Q: A phenylalanine on one of the target's helices sits in the middle of the site, with two binder helices lying against it. The target is a cyclic nucleotide-binding domain-containing protein from an Acidobacteriota bacterium, and its partner is a 71-residue minibinder.

Target: MLTIVEKVLLLQNIELFSLITSEQLSFLAAIAEEIEVAPSHILYRENDVPDGLYVVISGAVAMRRGDHQIDRVGPNGSFGVWALFDDEPRLTTAETLEPSRLLFVQRDEFYEVLSDHVDIVSGLFKQLVGRLRRLATVAETTP

Starting design: KKEKIRRIKIEIYEKVWRMVKSGDVEAIVDYMNNVMEELSEDGGEDEKDVIELLFQVLIDLIDFKEYKSKK

Co-folded model of the target and the binder:
């Protein structure tokens, strides 16, 4: 069973959370759920309704589109992060490659934390707006 | 009331879009924070719904920009 500090260390690797302090992340760590998963287990499929994000504590997860593996996520890596921000269907199937321990943050509980800690929201806005600004800079070079 | 929220979302979307040209990230974040406070505190909207709406505006804008850049 991971401690709150260990969960914070895992969550702070997520780029979208990079402008959030360790104290702020501790509130997200408090709702994060640890799960153990057998090899070859499907966590979610393409077109599933998204319900949260995952972080790999140990093991490995393949991200696939159809039969084609497009990514492999190992320890300290995260996937499905956008599930917290929009409700678009999953773009990939996530399947464990080996016995794995994962950290899961549910979308509904995420929003409960944000409503109680609006300073976290400001940090997330800054990260998202920064991404938007960088994309806009690229667009300005193409008519 | 749903029509009112839809109109507010469009207004925020358009304002943020125009502000992106200035490149001032902090100004846009300040605008977003002010909108959040205004809608939840003054307008009586549920804070979680307001936060969700504002994230959706940013995601929609990011998706639009990524689509255009891939052309």
């Amino acid at each position: 069973m991971l401690t709150i500090v260990e969960k914070v260390l895992l969550l702070q690797n997520i780029e979208l959370f990079s402008l959030i302090t360790s104290e702020q992340l501790s509130f997200l760590a408090a709702i994060a759920e640890e799960i153990e998963v057998a090899p070859s287990h499907i966590l979610y499929r393409e077109n599933d309704v998204p319900d949260g994000l995952y972080v790999v504590i140990s093991g490995a997860v393949a991200m696939r589109r159809g039969d084609h593996q497009i990514d492999r996520v190992g320890p300290n890596g995260s996937f499905g992060v956008w599930a917290l921000f929009d409700d678009e269907p999953r773009l990939t199937t996530a399947e464990t490659l080996e016995p794995s321990r994962l950290l899961f943050v549910q979308r509904d509980e995420f929003y409960e934390v944000l409503s109680d800690h609006v300073d976290i929201v400001s940090g997330l806005f800054k990260q998202l707006v920064g991404r938007l600004r960088r994309l806009a800079t690229v667009a300005e070079t193409t008519p | 009331k749903k029509e009112k929220i839809r109109r507010i979302k469009i207004e925020i979307y358009e304002k943020v879009w125009r502000m992106v040209k200035s490149g001032d990230v902090e100004a846009i974040v300040d605008y977003m924070n002010n909108v959040m406070e205004e809608l939840s505190e003054d307008g009586g909207e549920d804070e979680k719904d307001v936060i969700e709406l504002l994230f959706q505006v940013l995601i929609d804008l990011i998706d639009f920009k990524e689509y255009k850049s891939k052309k």

How do they meet?

A: That residue is the target's Phe125, part of a hydrophobic strip with charged edges, covered by binder helices 2 and 3. Residues numbered 82 or higher here are the target's, and the rest are the binder's. All structures and outcomes are model predictions, not experimental results.

Q: The first round makes Glu47→Trp, Lys48→Ser and Gln56→Asn in helix 3. Lys48 lies against Tyr111 and forms a salt bridge with Glu112, while the others only graze the target. True or false: binding changes very little.

A: False; predicted binding deteriorates sharply. Trp47 reaches Val118, Ser48 keeps only Tyr111, and Asn56 stays marginal. Elsewhere, Ile59 loses Asp86. No single mutation can be blamed.

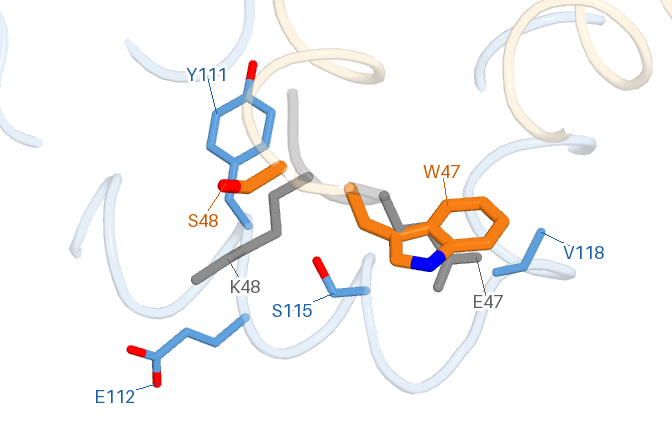
Lys48→Ser and Glu47→Trp near Tyr111, Glu112 and Val118, with old side chains gray, new ones orange and target residues blue. Throughout, dashed lines are the polar contacts of just the one model drawn; some don't hold up in repeat predictions, and the text doesn't count them.

Q: From the start again, take Ile28→Met, Asn33→Gln, Lys48→Arg and Glu66→Lys. Ile28 touches Val129, Asn33 hydrogen-bonds to Ser122, Lys48 pairs with Glu112, and Glu66 meets Leu135. How does predicted affinity change?

A: It falls. Met28 and Gln33 preserve the old contacts, but Lys66 hardly reaches Leu135. Arg48 switches its salt bridge to Asp108 and approaches Arg107, where repulsion may contribute.

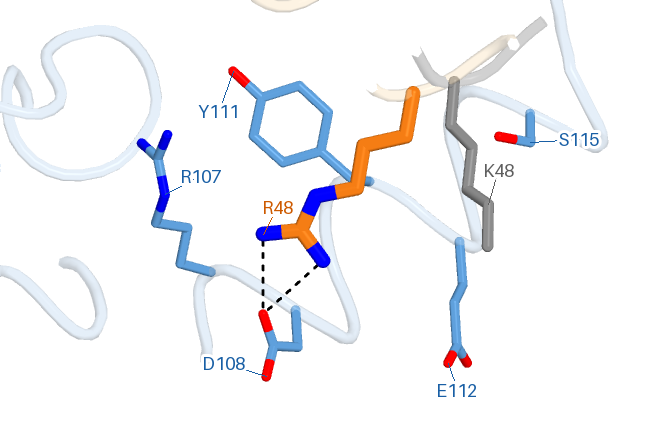
Lys48→Arg with the target's Arg107, Asp108, Tyr111 and Glu112.

Q: Val25 touches Val129 and Arg133, Glu52 pairs with Arg107, Leu54 meets Phe125, and Ile59 rests on Trp82, Phe85 and Asp86. What do Val25→Ile, Glu52→Asp, Leu54→Lys and Ile59→Leu do to the interaction?

A: They are predicted to loosen it greatly, and no reliable binding arrangement emerges. Placing a charged lysine against the nonpolar Phe125 is one plausible cause.

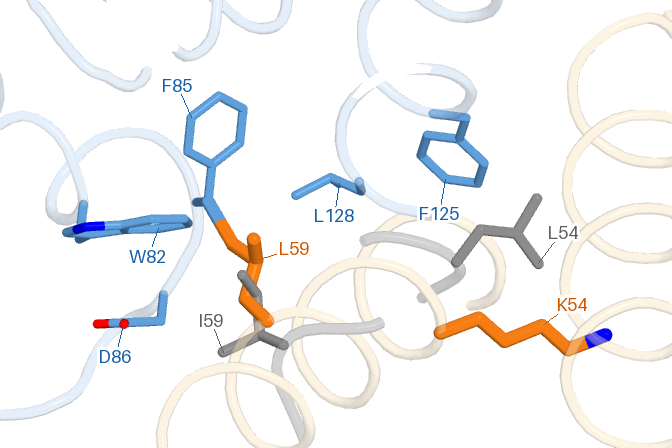
Ile59→Leu and Leu54→Lys with the target's Trp82, Phe85 and Phe125.

Q: Suppose we introduce Val25→Asp beside Arg133, Glu52→Lys at the Arg107 salt bridge, and Ser69→Ala, which has no lasting contact. Should the binder improve?

A: No, expect no meaningful change, so the starting design stays. Asp25 keeps its neighbours and adds a salt bridge to Arg133, while Lys52 faces Arg107 with a like charge. These effects may cancel, or both may be small.

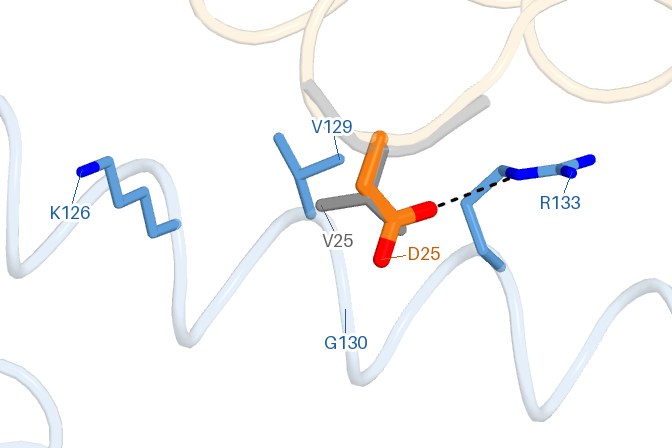
Val25→Asp with the target's Val129 and Arg133.

Q: Val29 touches Phe125, Lys126 and Val129. Phe55 nestles among Phe85, Tyr111, Leu114, Leu124, Phe125 and Leu128, and Lys65 meets Leu135 and Ala136. Where does a variant with Val29→Ile, Phe55→Trp and Lys65→Arg land relative to the start?

A: Far below it in the predictions, without a dependable model of the complex. Tryptophan may be too bulky for the pocket, though the other mutations could contribute.

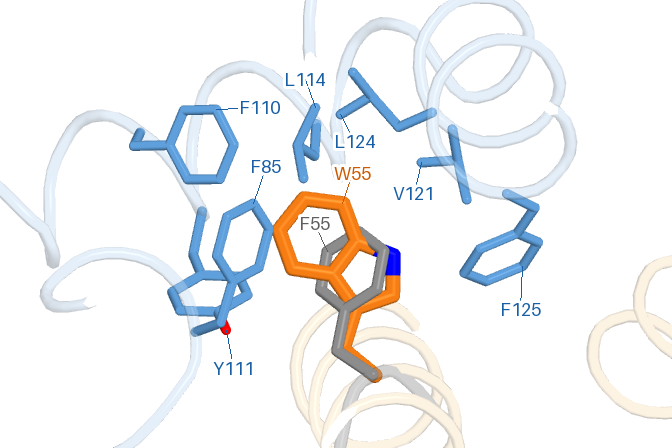
Phe55→Trp among the target's Phe85, Tyr111, Leu114 and Phe125.

Q: Gly23, in a loop, grazes Arg133. Val25 lies on Val129 and Arg133, and Asn33 bonds to Ser122. Sort Gly23→Ser, Val25→Asp and Asn33→Met, taken together: stronger, weaker or no change?

A: A stronger predicted binder, which becomes the best design so far. Arg133 gains a backbone hydrogen bond with Ser23 and a salt bridge with Asp25. Met33 lies across Val121, Ser122 and Phe125, while Met36 shifts from Val121 to Val118. Polar pairing at the edge and more nonpolar cover in the middle may both help.

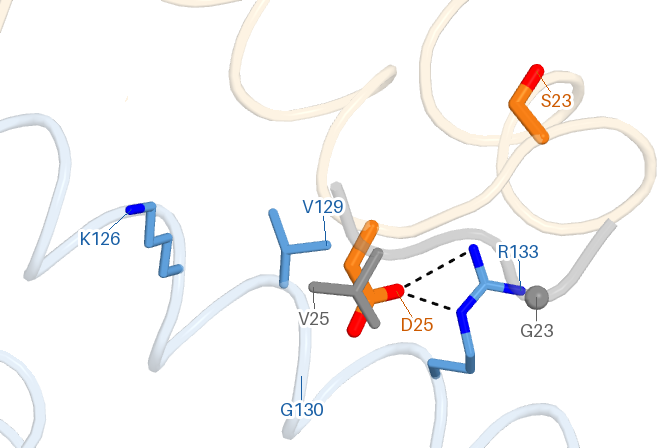
Val25→Asp and Gly23→Ser with the target's Val129 and Arg133.

Q: On that design come Ala27→Glu, Ser40→Val, Glu52→Lys and Glu66→Lys. Ala27 and Ser40 have no stable contacts, while Glu52 pairs with Arg107 near Asp87, and Glu66 now pairs with Arg131. True or false: binding changes very little.

A: False; predicted binding improves, and all four carry forward into the best design so far. The contacts don't explain why. Both salt bridges vanish, Lys52 stays on Tyr111 near the like-charged Arg107, and the other three make no lasting contact.

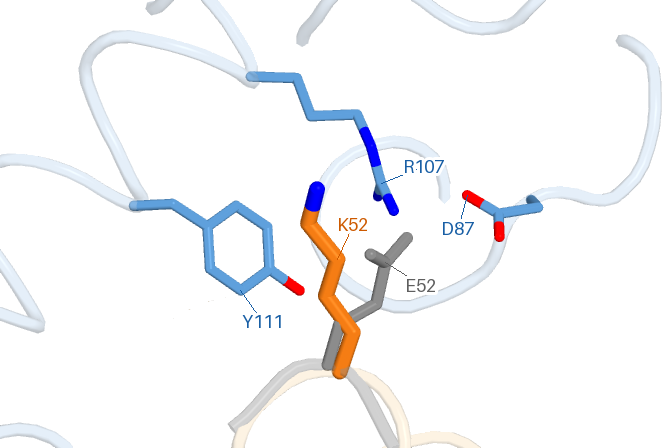
Glu52→Lys with the target's Asp87, Arg107 and Tyr111.

Q: Phe55 fills its pocket, Gln56 skims Asp86 and Asp87, and Ile62 touches Leu128, Arg131, Leu132 and Leu135. Describe the affinity after Phe55→Leu, Gln56→Tyr and Ile62→Tyr.

A: Predicted affinity falls. Tyr56 rests on Asp86, but Leu55 loses Tyr111, Leu114 and Leu128, and Tyr62 loses Leu128 and Leu132. The hydrophobic strip is probably less well filled.

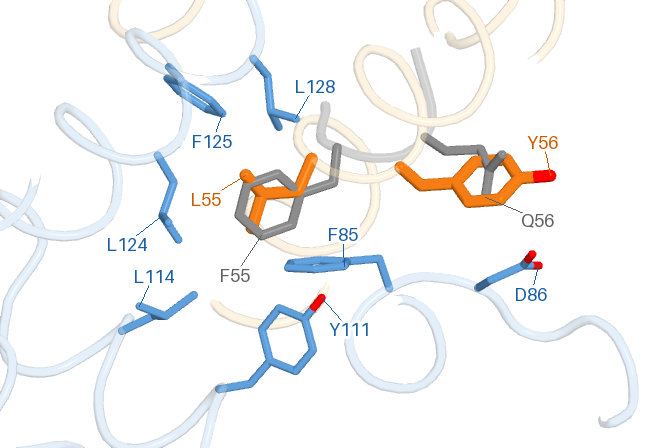
Phe55→Leu and Gln56→Tyr with the target's Phe85, Asp86, Tyr111 and Phe125.

Q: Asp25 pairs with Arg133, Met36 brushes Val118 and Val121, Glu47 meets Ser115, and Ile59 covers Trp82, Phe85 and Asp86. What do Asp25→Tyr, Met36→Trp, Glu47→Gln and Ile59→His do?

A: They greatly loosen the modelled interaction. Trp36 settles on both valines and Gln47 hydrogen-bonds to the Ser115 backbone. However, Tyr25 leaves Val129 and Arg133 for Lys126, and the more polar His59 loses Phe85. Those losses may outweigh the gains.

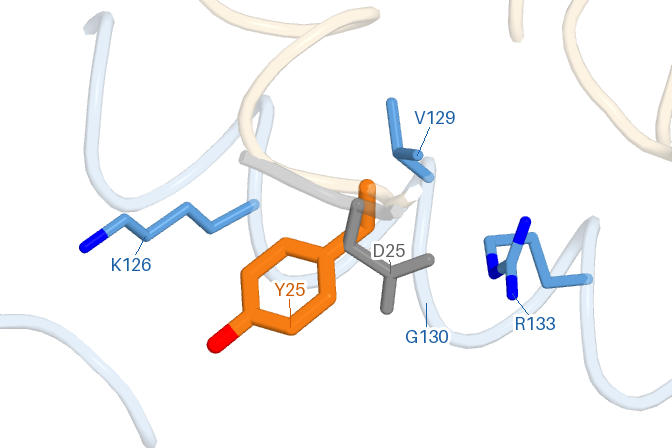
Asp25→Tyr with the target's Lys126, Val129 and Arg133.

Q: Should we expect improvement from Lys4→Leu, Lys48→Ile and Ile51→Lys? Lys4, in helix 1, has no regular partner, Lys48 pairs with Glu112, and Ile51 sits against Tyr111, Leu114 and Val121.

A: No, expect a decline. Leu4 still has no partner, and Ile48 keeps only Tyr111. Lys51 retains isoleucine's neighbours, but a charge in such nonpolar surroundings is probably costly.

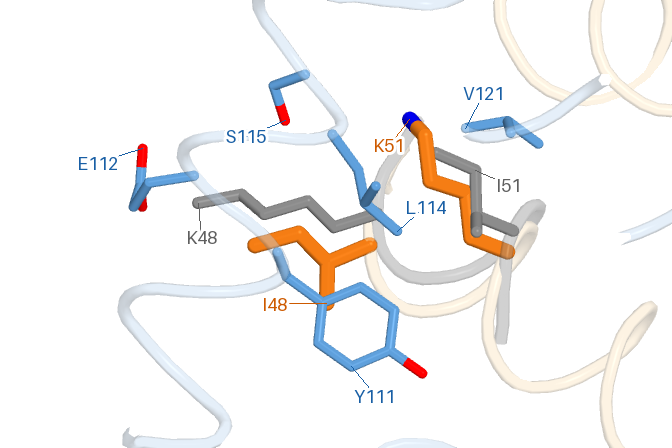
Ile51→Lys and Lys48→Ile with the target's Tyr111, Glu112, Leu114 and Val121.

Q: Val29→Leu, Ile51→Arg, Phe55→His and Ile59→Val replace residues touching Phe125, Leu114, Phe85 and Trp82, among others. Where does this variant land against the best design so far?

A: Far below it, and the prediction cannot place the binder with confidence. Arginine and histidine bring polarity to the hydrophobic centre, a likely cause.

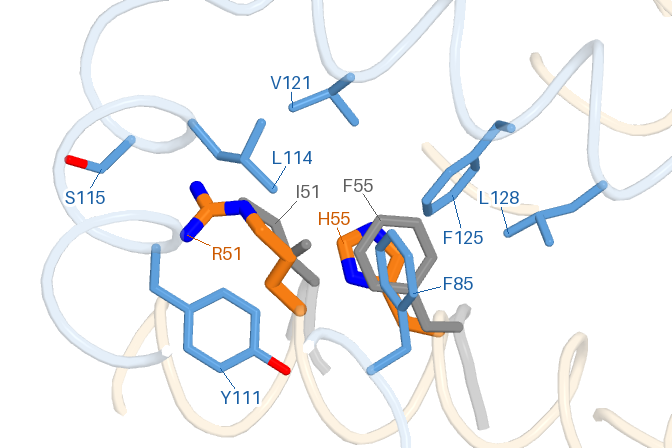
Phe55→His and Ile51→Arg with the target's Phe85, Tyr111, Leu114 and Phe125.

Q: Lys21 just reaches Glu140, Lys48 pairs with Glu112, and Ile62 lies between Leu128 and Leu135. Is a binder with Lys21→Tyr, Lys48→Ile and Ile62→Leu stronger, weaker or unchanged?

A: No change is predicted, and the mutations are not kept. Tyr21 rests on Glu140, Ile48 on Tyr111 and Ser115, and Leu62 on just Arg131 and Leu132. The Glu112 salt bridge looks dispensable, which points toward Lys51 in the earlier decline involving Ile48.

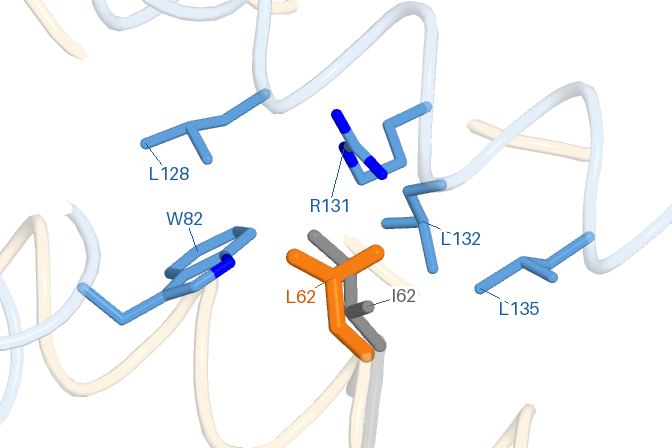
Ile62→Leu with the target's Leu128, Arg131, Leu132 and Leu135.

Q: Next come Asp24→Gln, Val29→Leu, Met32→Leu and Met33→Ile. The loop residue Asp24 grazes Arg133, and the others all touch Phe125 from helix 2. True or false: binding changes very little.

A: False; computed binding deteriorates. Gln24 and Leu32 keep the old contacts, but Leu29 loses Val129 and Ile33 loses Ser122. The helix 2 replacements are all hydrophobic, so shape probably matters too.

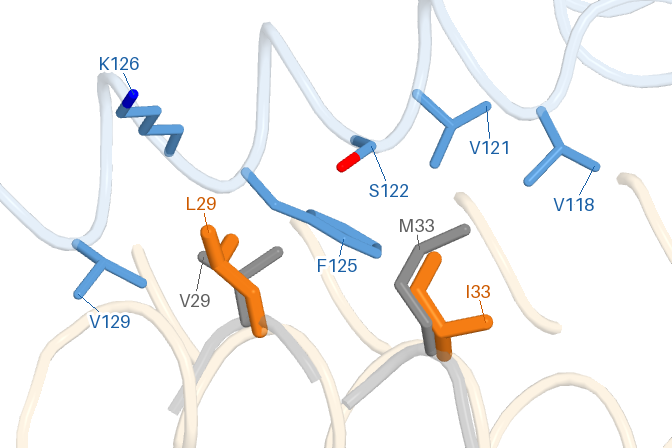
Val29→Leu and Met33→Ile with the target's Ser122, Phe125 and Val129.

Q: What happens to affinity when Lys48→Ile, at the Glu112 bridge, and Ile62→Leu, among the target's leucines, come with Ser69→Ala outside the interface?

A: Predicted affinity holds steady, and the best design so far stays. Ile48 again touches Tyr111 and Ser115, Leu62 meets Trp82, Arg131 and Leu132, and Ala69 has no lasting contact. Position 62 seems to accept either aliphatic side chain.

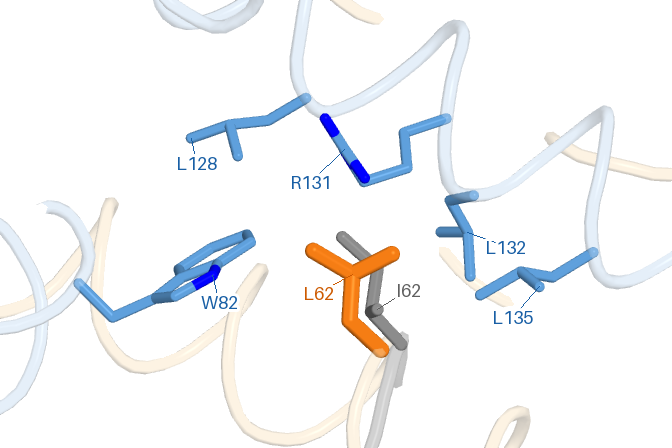
Ile62→Leu with the target's Trp82, Arg131 and Leu132.

Q: Leu54 touches Phe125, Ile59 covers Trp82, Phe85 and Asp86, and Leu61 meets Leu132. What do Leu54→Phe, Ile59→Val and Leu61→Ser do to the interaction?

A: They are predicted to loosen it. Phe54 and Ser61 keep their partners, but Val59 loses Phe85, and both Val29 and Leu58 slip off Val129. The smaller side chains may cover less nonpolar surface, or the larger ring may shift the binder.

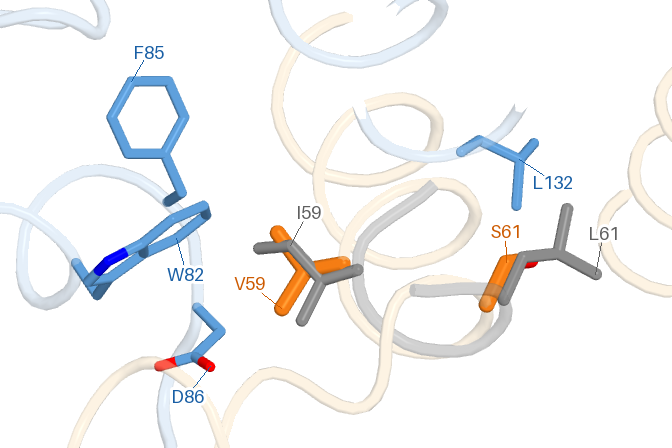
Ile59→Val and Leu61→Ser with the target's Trp82, Phe85 and Leu132.

Q: Val29 touches Phe125, Lys126 and Val129, Ile51 sits by Leu114, and Lys52 lies on Tyr111. Should Val29→Thr, Ile51→His and Lys52→Phe improve the binder?

A: No, expect a decline. Phe52 spreads over Phe85, Asp86, Asp87, Arg107 and Tyr111, and His51 keeps the old neighbours, but Thr29 retains only Lys126. Added polarity at 29 and 51 may cost more than the new ring provides.

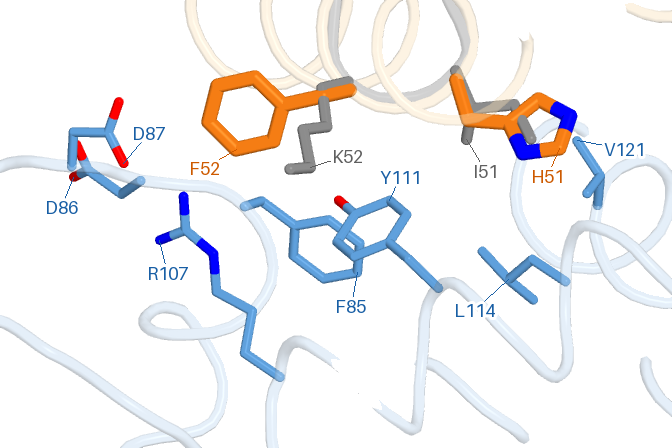
Lys52→Phe and Ile51→His with the target's Phe85, Arg107, Tyr111 and Leu114.

Q: Met32 meets Phe125, Ile51 spans Tyr111, Leu114 and Val121, Gln56 skims Asp86, and Ile59 covers Trp82 and Phe85. Where does the variant with Met32→Pro, Ile51→Ala, Gln56→Gly and Ile59→Leu land?

A: Far below the best design so far, by prediction. Pro32 still touches Phe125, Gly56 grazes Phe85 and Leu59 keeps its partners, but Ala51 reaches only Tyr111. Proline and glycine may also destabilize their helices.

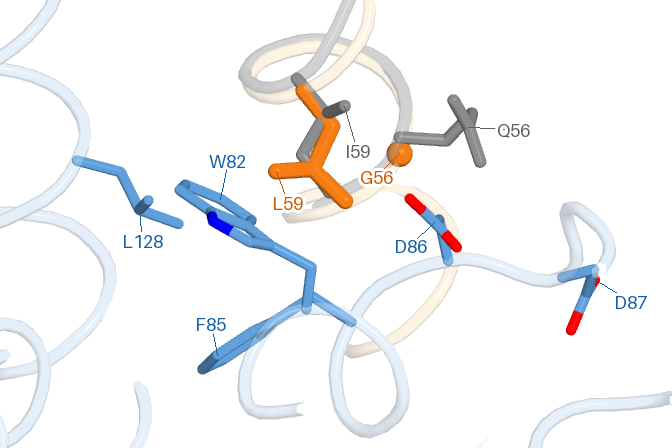
Ile59→Leu and Gln56→Gly with the target's Trp82, Phe85 and Asp86.

Q: Consider Ile51→Trp, Leu54→Ala and Ile59→Pro, at the contacts with Leu114, Phe125 and Trp82 respectively. Stronger, weaker or no change?

A: A much weaker predicted binder. Trp51 leaves Tyr111 and Leu114 for Val118, Ala54 still touches Phe125, and Pro59 has no lasting contact. Poor fit and a proline disturbing helix 3 are both plausible causes.

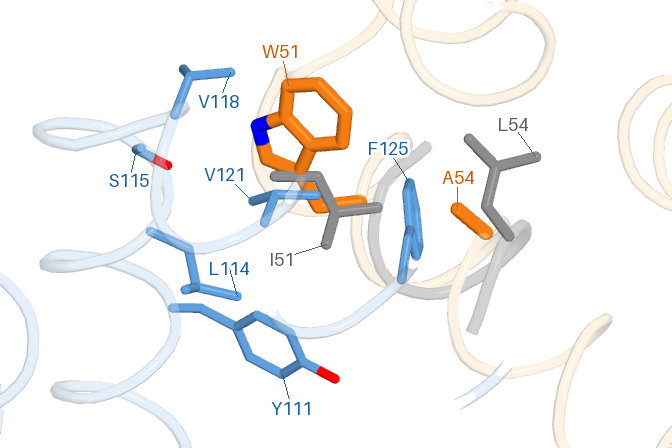
Ile51→Trp and Leu54→Ala with the target's Tyr111, Val118, Val121 and Phe125.

Q: Which design is best overall?

A: The one carrying Gly23→Ser, Val25→Asp and Asn33→Met, plus Ala27→Glu, Ser40→Val, Glu52→Lys and Glu66→Lys. It is predicted to be far better than the start, with a confidently modelled interface.

Final design: KKEKIRRIKIEIYEKVWRMVKSSDDEEIVDYMMNVMEELVEDGGEDEKDVIKLLFQVLIDLIDFKKYKSKK

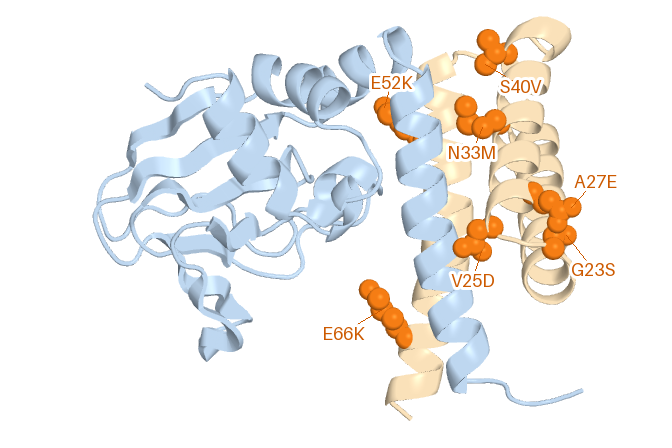
The whole final complex, with the target pale blue, the binder pale orange and side chains that differ from the start as orange spheres.

Q: What does this target want from a binder?

A: The predictions favor a closely fitted hydrophobic face. On helix 3, that means Phe55 in the central pocket, Ile51 against Tyr111 and Leu114, and Ile59 reaching Trp82 and Phe85. Leucines at 54, 58 and 61, with isoleucine or leucine at 62, continue the strip. From helix 2, a compact Val29 and flexible methionines at 32 and 33 cover Phe125.

At the edge, they favor Ser23 and Asp25 as polar partners for Arg133, although these arrive together with Met33 and none earns sole credit. Salt bridges from positions 48, 52 and 66 appear optional.

Since every round combines mutations, the cautions are inferences too: avoid charged or polar side chains at 29, 51, 54, 55 and 59, changes of size at those positions, and proline or glycine within the binding helices.